The target is a YraN family protein from Anthocerotibacteraceae.

Target sequence: MTKLPAEQGQSAEVWLAEQLTQQGWQVLARRWHCRWGELDLVLLGEELVVFVEVKARRQVGIDGQGLLAITPAKQRKLIRTAGLFLASREELEQCACRFDVALVGIQEAGFYLHTYISGAFEVAY

Starting minibinder: SKRAVLEEMLEILRRRRALLAGGASEAELERFARENKPRFAELAATDPFEDDGRGPPSASDVEALNVFVDRLFTSRDGRLTEFAIALTELALA

The two are predicted to dock like this:
């Protein structure tokens, strides 16, 4: 019996990164971590850096939109961690930035992208 | 107090934003940095956004903060200033 993708060491972040790479995005980082937080996925496009929060669920119920909300506390962590990432990457200074959320479903056949929200919250820039 | 630290940081950041929006010269931005970066770095080192009593930061954590503060005061496009303002306002809310 073949294991589910998650049981074989695959992750929703890695899977999503592969999908977005096929669409032309460059993956700058996966699971970038510092003392103050973590960035699930960092992408580079046409002078745009996108920070994607990846949520993975086996059951996406009726309240799927509630899973996409980013609390103020989480926004604080993401803004702080993204700021540290950007400061460490001087070559990205002129890029615009955006915070996205992806809801990835987990099923026996593998991962699938259930919902993707561009600009889940904004920093005025 | 954490609130007092955050309020002082926010005051410095808003003054920097105003200089950038007003088209401040490189010399004016450099002067602002010399006058305000040491105090801002001191305030940031208290880690006013952290709510638990974790142990002291590692050398790499300190370096990351130092890089952030340095870039904050040298960047002309204002991106890190706006990130820092947003972070500080959320923490004060």
């Amino acid at each position: 019996m073949t294991k589910l993708p998650a049981e074989q060491g695959q992750s929703a972040e890695v899977w999503l990164a592969e999908q977005l790479t096929q669409q032309g995005w460059q993956v700058l980082a996966r699971r970038w971590h510092c003392r103050w937080g973590e960035l699930d996925l960092v992408l580079l496009g046409e002078e745009l850096v996108v920070f994607v929060e990846v949520k993975a669920r086996r059951q996406v119920g009726i309240d799927g939109q509630g899973l996409l909300a980013i609390t103020p506390a989480k926004q604080r962590k993401l803004i702080r961690t993204a700021g540290l990432f950007l400061a460490s990457r001087e070559e990205l200074e002129q890029c615009a930035c955006r915070f996205d959320v992806a809801l990835v479903g987990i099923q026996e056949a593998g991962f699938y992208l259930h919902t993707y929200i561009s600009g889940a919250f904004e920093v005025a820039y | 107090s954490k609130r007092a630290v955050l309020e002082e940081m926010l005051e410095i950041l808003r003054r920097r934003r105003a200089l950038l929006a007003g088209g401040a010269s490189e010399a004016e931005l450099e002067r602002f940095a010399r006058e305000n970066k040491p105090r801002f770095a001191e305030l940031a080192a208290t880690d006013p956004f952290e709510d638990d009593g974790r142990g002291p930061p590692s050398a790499s954590d300190v370096e990351a903060l130092n890089v952030f503060v340095d870039r904050l005061f040298t960047s002309r496009d204002g991106r890190l200033t706006e990130f820092a303002i947003a972070l500080t306002e959320l923490a004060l809310a």

All structures and effects described here are computed predictions, not measurements.

## Variant 1

Changing binder aspartate 51 to glutamate, arginine 79 to tyrosine and leucine 80 to arginine gives a large predicted loss against the starting design, the first reference. In helix 4, Arg79 lies against target Leu86, Glu93 and Cys97 and hydrogen-bonds to nearby backbone, while Leu80 covers target Gly83 and Ala87. Both replacements only graze the target. Loop residue Glu51 gains a salt bridge to target Arg76, which apparently cannot make up for the looser fit.

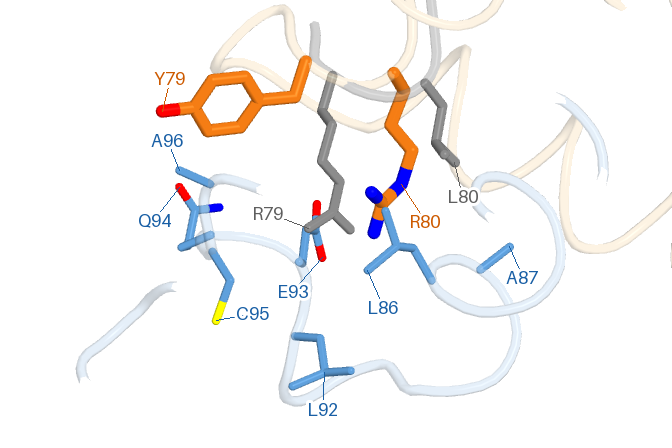
Arginine 79 to tyrosine and leucine 80 to arginine near target Leu86, Ala87 and Glu93, with old side chains gray, new ones orange and target residues blue. Throughout, dashed lines are the polar contacts of just the one model drawn; the text follows the consensus of the predictions, so the two can differ.

## Variant 2

With binder aspartate 47 to threonine, aspartate 61 to glutamate and phenylalanine 68 to valine, the modelled interaction gets much weaker. Thr47 loses the aspartate's hydrogen bond to target Trp36 and salt bridge to target Arg80. In helix 3, Glu61 still pairs with target Arg35 but leaves Trp36, and Val68 no longer reaches target Gly83. Any of the three could be responsible.

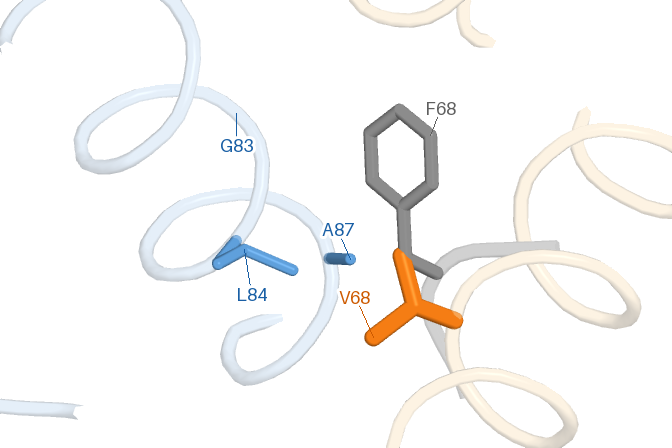
Phenylalanine 68 to valine beside target Gly83, Leu84 and Ala87.

## Variant 3

Binder proline 57 to aspartate underperforms badly in silico. The proline rests against target Arg35, whereas the aspartate forms a salt bridge with it, and binder Glu50 gains another with target Arg80. The contacts alone do not explain the loss, though proline's rigid ring may help hold this loop in shape.

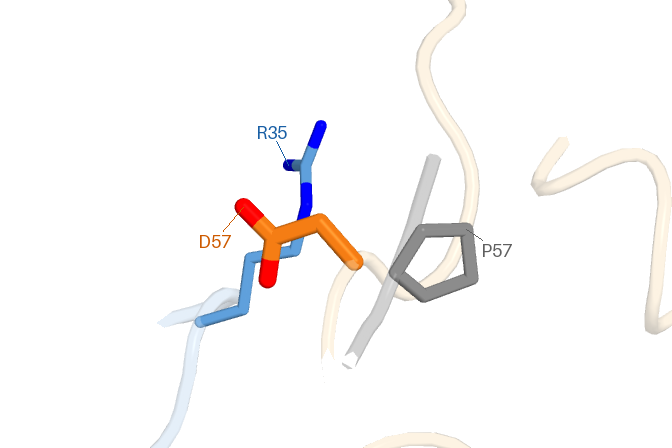
Proline 57 to aspartate beside target Arg35.

## Variant 4

Binder aspartate 77 to arginine, leucine 80 to asparagine and phenylalanine 83 to tyrosine together come out far behind in the prediction. Arg77 trades contacts with target Glu93 and Tyr125 for a hydrogen bond to Gln94, and polar Asn80 makes no lasting contact. Binder Phe83 occupies a largely hydrophobic patch formed by target Ile79, Ala82, Gly83, Leu86, Cys97, Phe99 and Val123. Tyrosine loses Leu86, Cys97 and Phe99, perhaps because its hydroxyl is hard to bury, although its effect is not isolated.

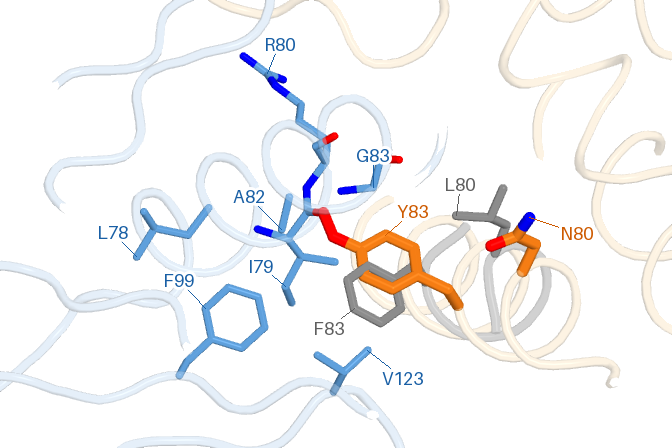
Phenylalanine 83 to tyrosine and leucine 80 to asparagine near target Ile79, Gly83, Phe99 and Val123.

## Variant 5

Binder arginine 79 to isoleucine is predicted to stabilize the complex. The arginine's hydrogen bonds to the backbone of target Leu92, Glu93 and Cys95 disappear, but isoleucine keeps Leu86 and Cys97 and adds Tyr125. A compact hydrophobic side chain probably suits these nonpolar neighbours better. Binder Asp77 also no longer has its charge close to target Glu93. This variant becomes the reference, in which binder Arg71 pairs with target Glu93 instead of Glu90.

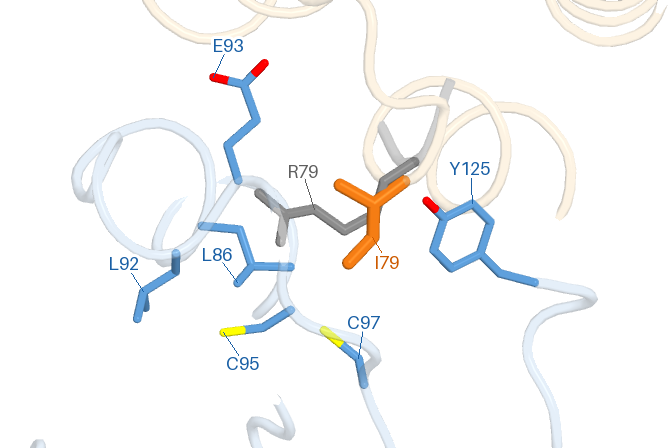
Arginine 79 to isoleucine among target Leu86, Glu93, Cys97 and Tyr125.

## Variant 6

Combining binder arginine 71 to histidine, isoleucine 79 to valine and phenylalanine 83 to tryptophan produces a large predicted loss. His71, in helix 3, hydrogen-bonds to target Glu90 and the Ala87 backbone but lacks the salt bridge to Glu93. Val79, one carbon smaller, loses steady contact with the target. Trp83 touches the same residues as the phenylalanine, so the contacts point more toward positions 71 and 79.

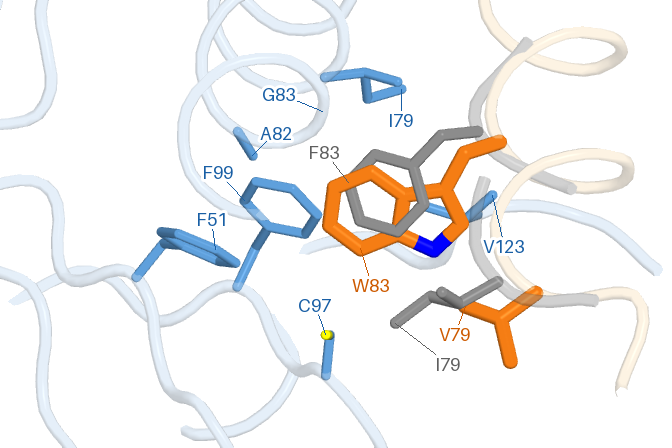
Phenylalanine 83 to tryptophan and isoleucine 79 to valine near target Ile79, Cys97, Phe99 and Val123.

## Variant 7

Binder leucine 65 to methionine, arginine 71 to leucine and glycine 78 to leucine are predicted to destabilize the complex severely. Met65 preserves the contact with target Trp36. Leu71 still meets target Ala87 and Glu90 but cannot pair with Glu93, whose charge again lies near binder Asp77. Leu78 adds no stable contact and may strain a loop that glycine accommodates easily.

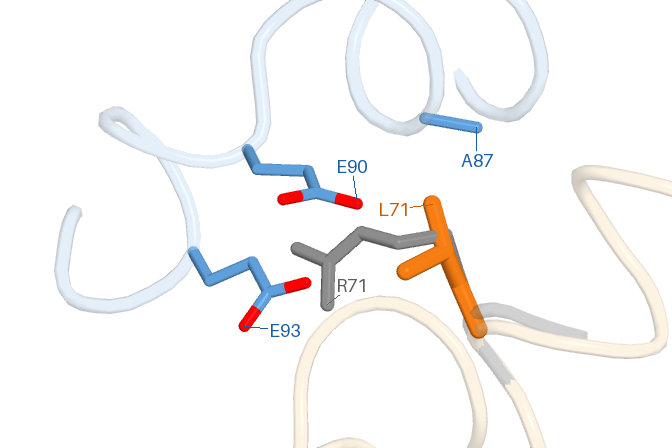
Arginine 71 to leucine beside target Ala87, Glu90 and Glu93.

## Variant 8

After binder glutamate 50 to methionine, the modelled interaction is much weaker. This loop glutamate only brushes target Arg80, while methionine settles against target Arg35, and binder Leu90 loses target Gln75. These shifts explain little. One possibility is that negative charge helps near this arginine-rich surface even without a steady salt bridge.

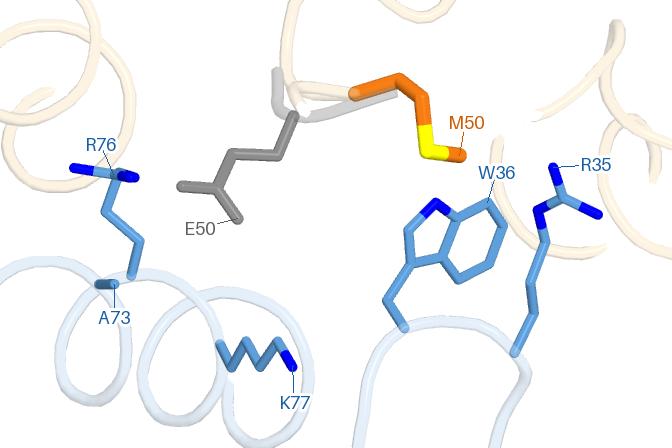
Glutamate 50 to methionine with target Arg35, Trp36, Arg76 and Lys77.

## Variant 9

Binder arginine 71 to isoleucine, on its own, falls far behind in the prediction. Isoleucine retains contact with target Ala87 and Glu90 but gives up the salt bridge to Glu93. Histidine and leucine also lack that bridge, which suggests that this position needs a long, positively charged side chain.

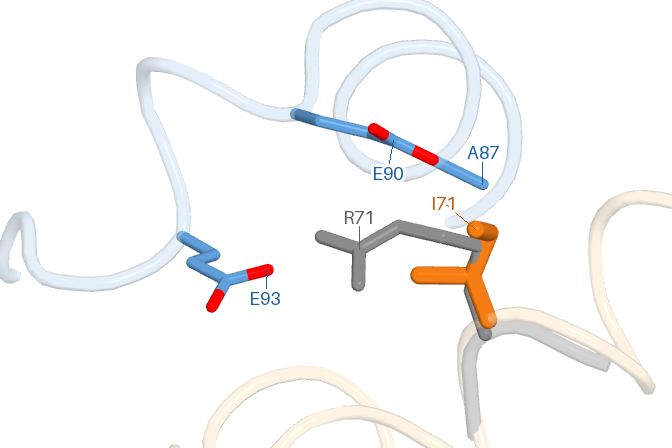
Arginine 71 to isoleucine beside target Ala87, Glu90 and Glu93.

## Variant 10

A variant with binder phenylalanine 49 to histidine, proline 56 to lysine and phenylalanine 68 to glutamine strongly underperforms in silico. His49 keeps little of the phenyl ring's contact with target Arg80. Lys56, like the proline, hardly meets target Arg35, but it brings like charge and more flexibility to the loop. Gln68 holds target Leu84 and Ala87 and loses Gly83.

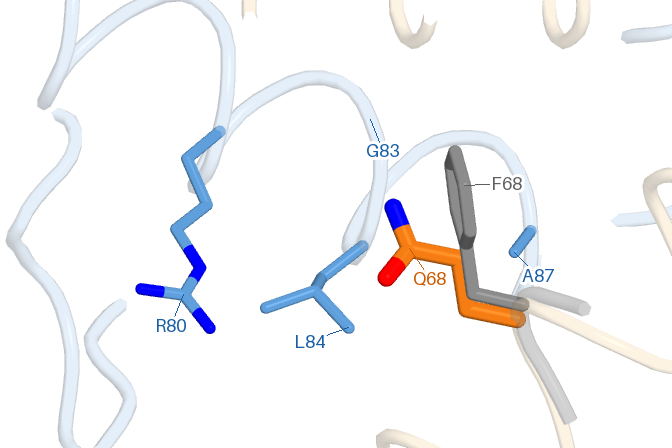
Phenylalanine 68 to glutamine near target Gly83, Leu84 and Ala87.

## Variant 11

Binder leucine 65 to phenylalanine leaves the prediction about level. The leucine, in helix 3, leans on target Trp36, whereas the phenylalanine merely skims target Leu84. Binder Ile79 also loses target Leu86. Neither contact appears essential, and the reference keeps leucine.

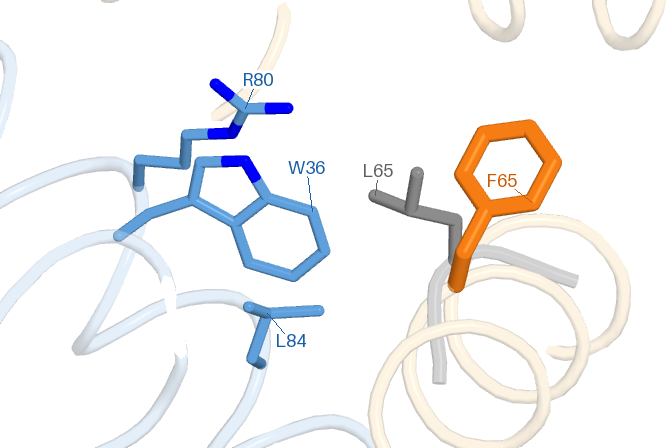
Leucine 65 to phenylalanine near target Trp36, Arg80 and Leu84.

## Variant 12

Binder glutamate 50 to lysine, aspartate 61 to threonine and leucine 87 to isoleucine bring a large predicted loss. The variant cannot be placed reliably on the target, so its contacts are unknown. In the reference, Glu50 is near target Arg80, Asp61 meets target Arg35 and Trp36, and Leu87 touches target Arg76 and Arg80. Removing two acids and adding a lysine plausibly works against this basic surface.

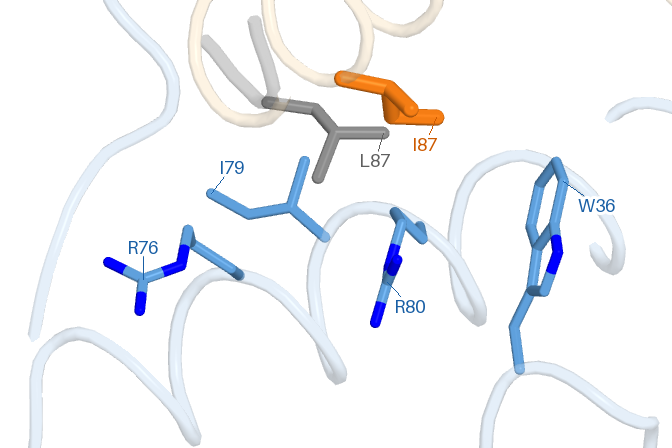
Leucine 87 to isoleucine with target Arg76, Ile79 and Arg80.

## Variant 13

Taken alone, binder phenylalanine 68 to glutamine makes essentially no predicted difference and is not carried forward. Glutamine again keeps target Leu84 and Ala87 without Gly83, so an aromatic ring seems optional here. The loss in variant 10 therefore probably involves position 49 or 56, alone or in combination.

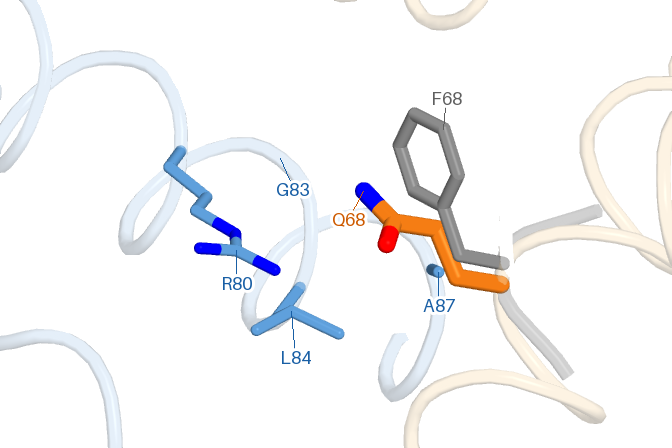
Phenylalanine 68 to glutamine beside target Gly83, Leu84 and Ala87.

## Variant 14

With binder phenylalanine 68 to tyrosine, aspartate 77 to serine and leucine 87 to alanine, the design outperforms the reference in silico. Tyr68 keeps target Gly83, Leu84 and Ala87. Ser77 gives up a hydrogen bond to target Tyr125 but gains backbone-mediated ones with Glu93, and removes an acid from beside that glutamate. The smaller Ala87 touches target Ile79 and Arg80 instead of Arg76 and Arg80, perhaps letting helix 4 sit closer. Binder Phe49 picks up target Arg76, and binder Asp47 switches its salt bridge from target Arg80 to Arg35. No single substitution can be credited, and all three enter the new reference.

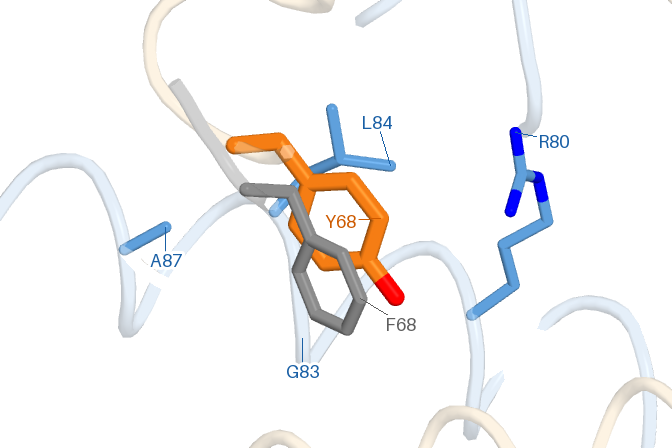
Phenylalanine 68 to tyrosine near target Gly83, Leu84 and Ala87.

## Variant 15

Binder serine 77 to alanine is roughly neutral in the prediction. Alanine still touches target Glu93, but the hydrogen bonds to it from binder positions 76 and 77 vanish. They apparently contribute little, and being small and uncharged may be enough here. The reference retains serine.

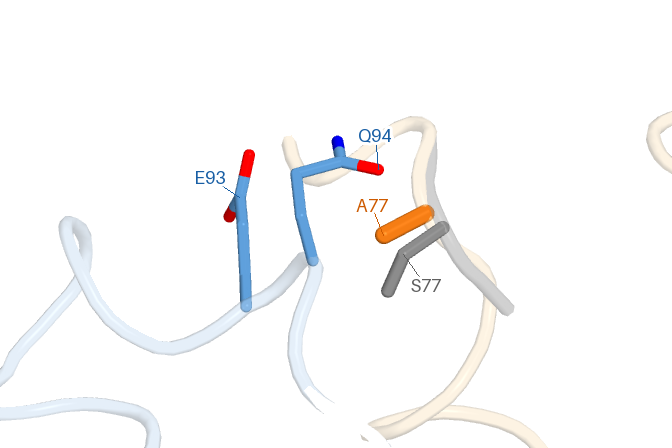
Serine 77 to alanine beside target Glu93 and Gln94.

## Variant 16

The modelled interaction gets weaker with binder glycine 55 to aspartate, tyrosine 68 to leucine and leucine 90 to asparagine. Asp55 keeps the backbone hydrogen bond to target Arg35, Leu68 loses target Gly83, and Asn90 keeps target Arg76 but loses Gln75. Binder Phe49 also stops lying against target Arg76 and Arg80. Since glutamine 68 loses Gly83 without penalty, a disturbed loop or the polar residue at 90 may matter more.

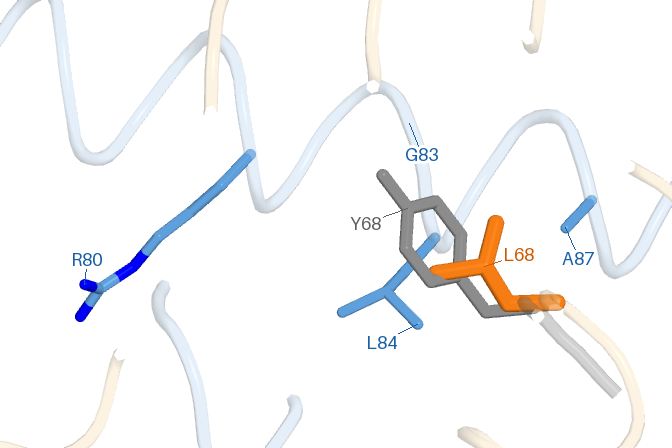
Tyrosine 68 to leucine near target Gly83, Leu84 and Ala87.

## The resulting design

The best design is variant 14, which carries Tyr68, Ser77, Ile79 and Ala87 and comes out far ahead of the start in the prediction.

Final sequence: SKRAVLEEMLEILRRRRALLAGGASEAELERFARENKPRFAELAATDPFEDDGRGPPSASDVEALNVYVDRLFTSRSGILTEFAIAATELALA

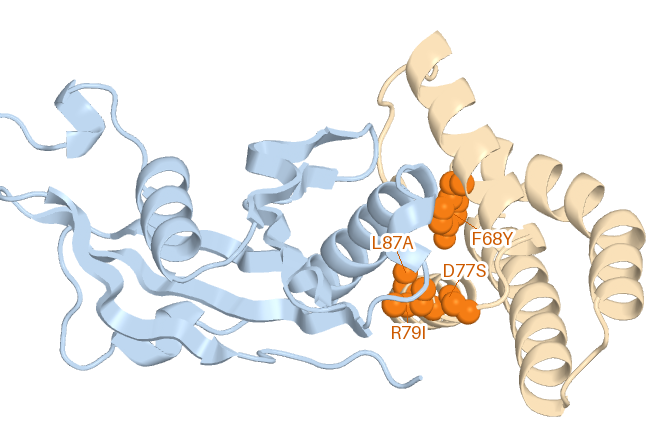
The whole final complex, with the target pale blue, the binder pale orange and side chains that differ from the start as orange spheres.

## What the predictions favor

The predictions favor a hydrophobic face on binder helix 4. Phe83 sits among target Ile79, Ala82, Leu86, Cys97, Phe99 and Val123, Leu80 covers target Gly83, Leu86 and Ala87, and isoleucine is preferred to arginine at binder position 79, beside target Cys97 and Tyr125. Other replacements at these three binder positions appear only in combined variants with predicted losses. Alanine is accommodated at binder position 87.

Near target Glu93, the models favor arginine at binder position 71 and accept serine or alanine at 77. Binder positions 65 and 68 tolerate some variation.

Facing target Arg35, Trp36, Arg76 and Arg80, the predictions favor keeping binder Glu50 and Pro57 and, on less direct evidence, Asp47, Phe49 and Asp61. They argue against removing acids from this region, removing the positive charge at binder position 71, or giving up the loop proline or hydrophobic contacts for an extra salt bridge.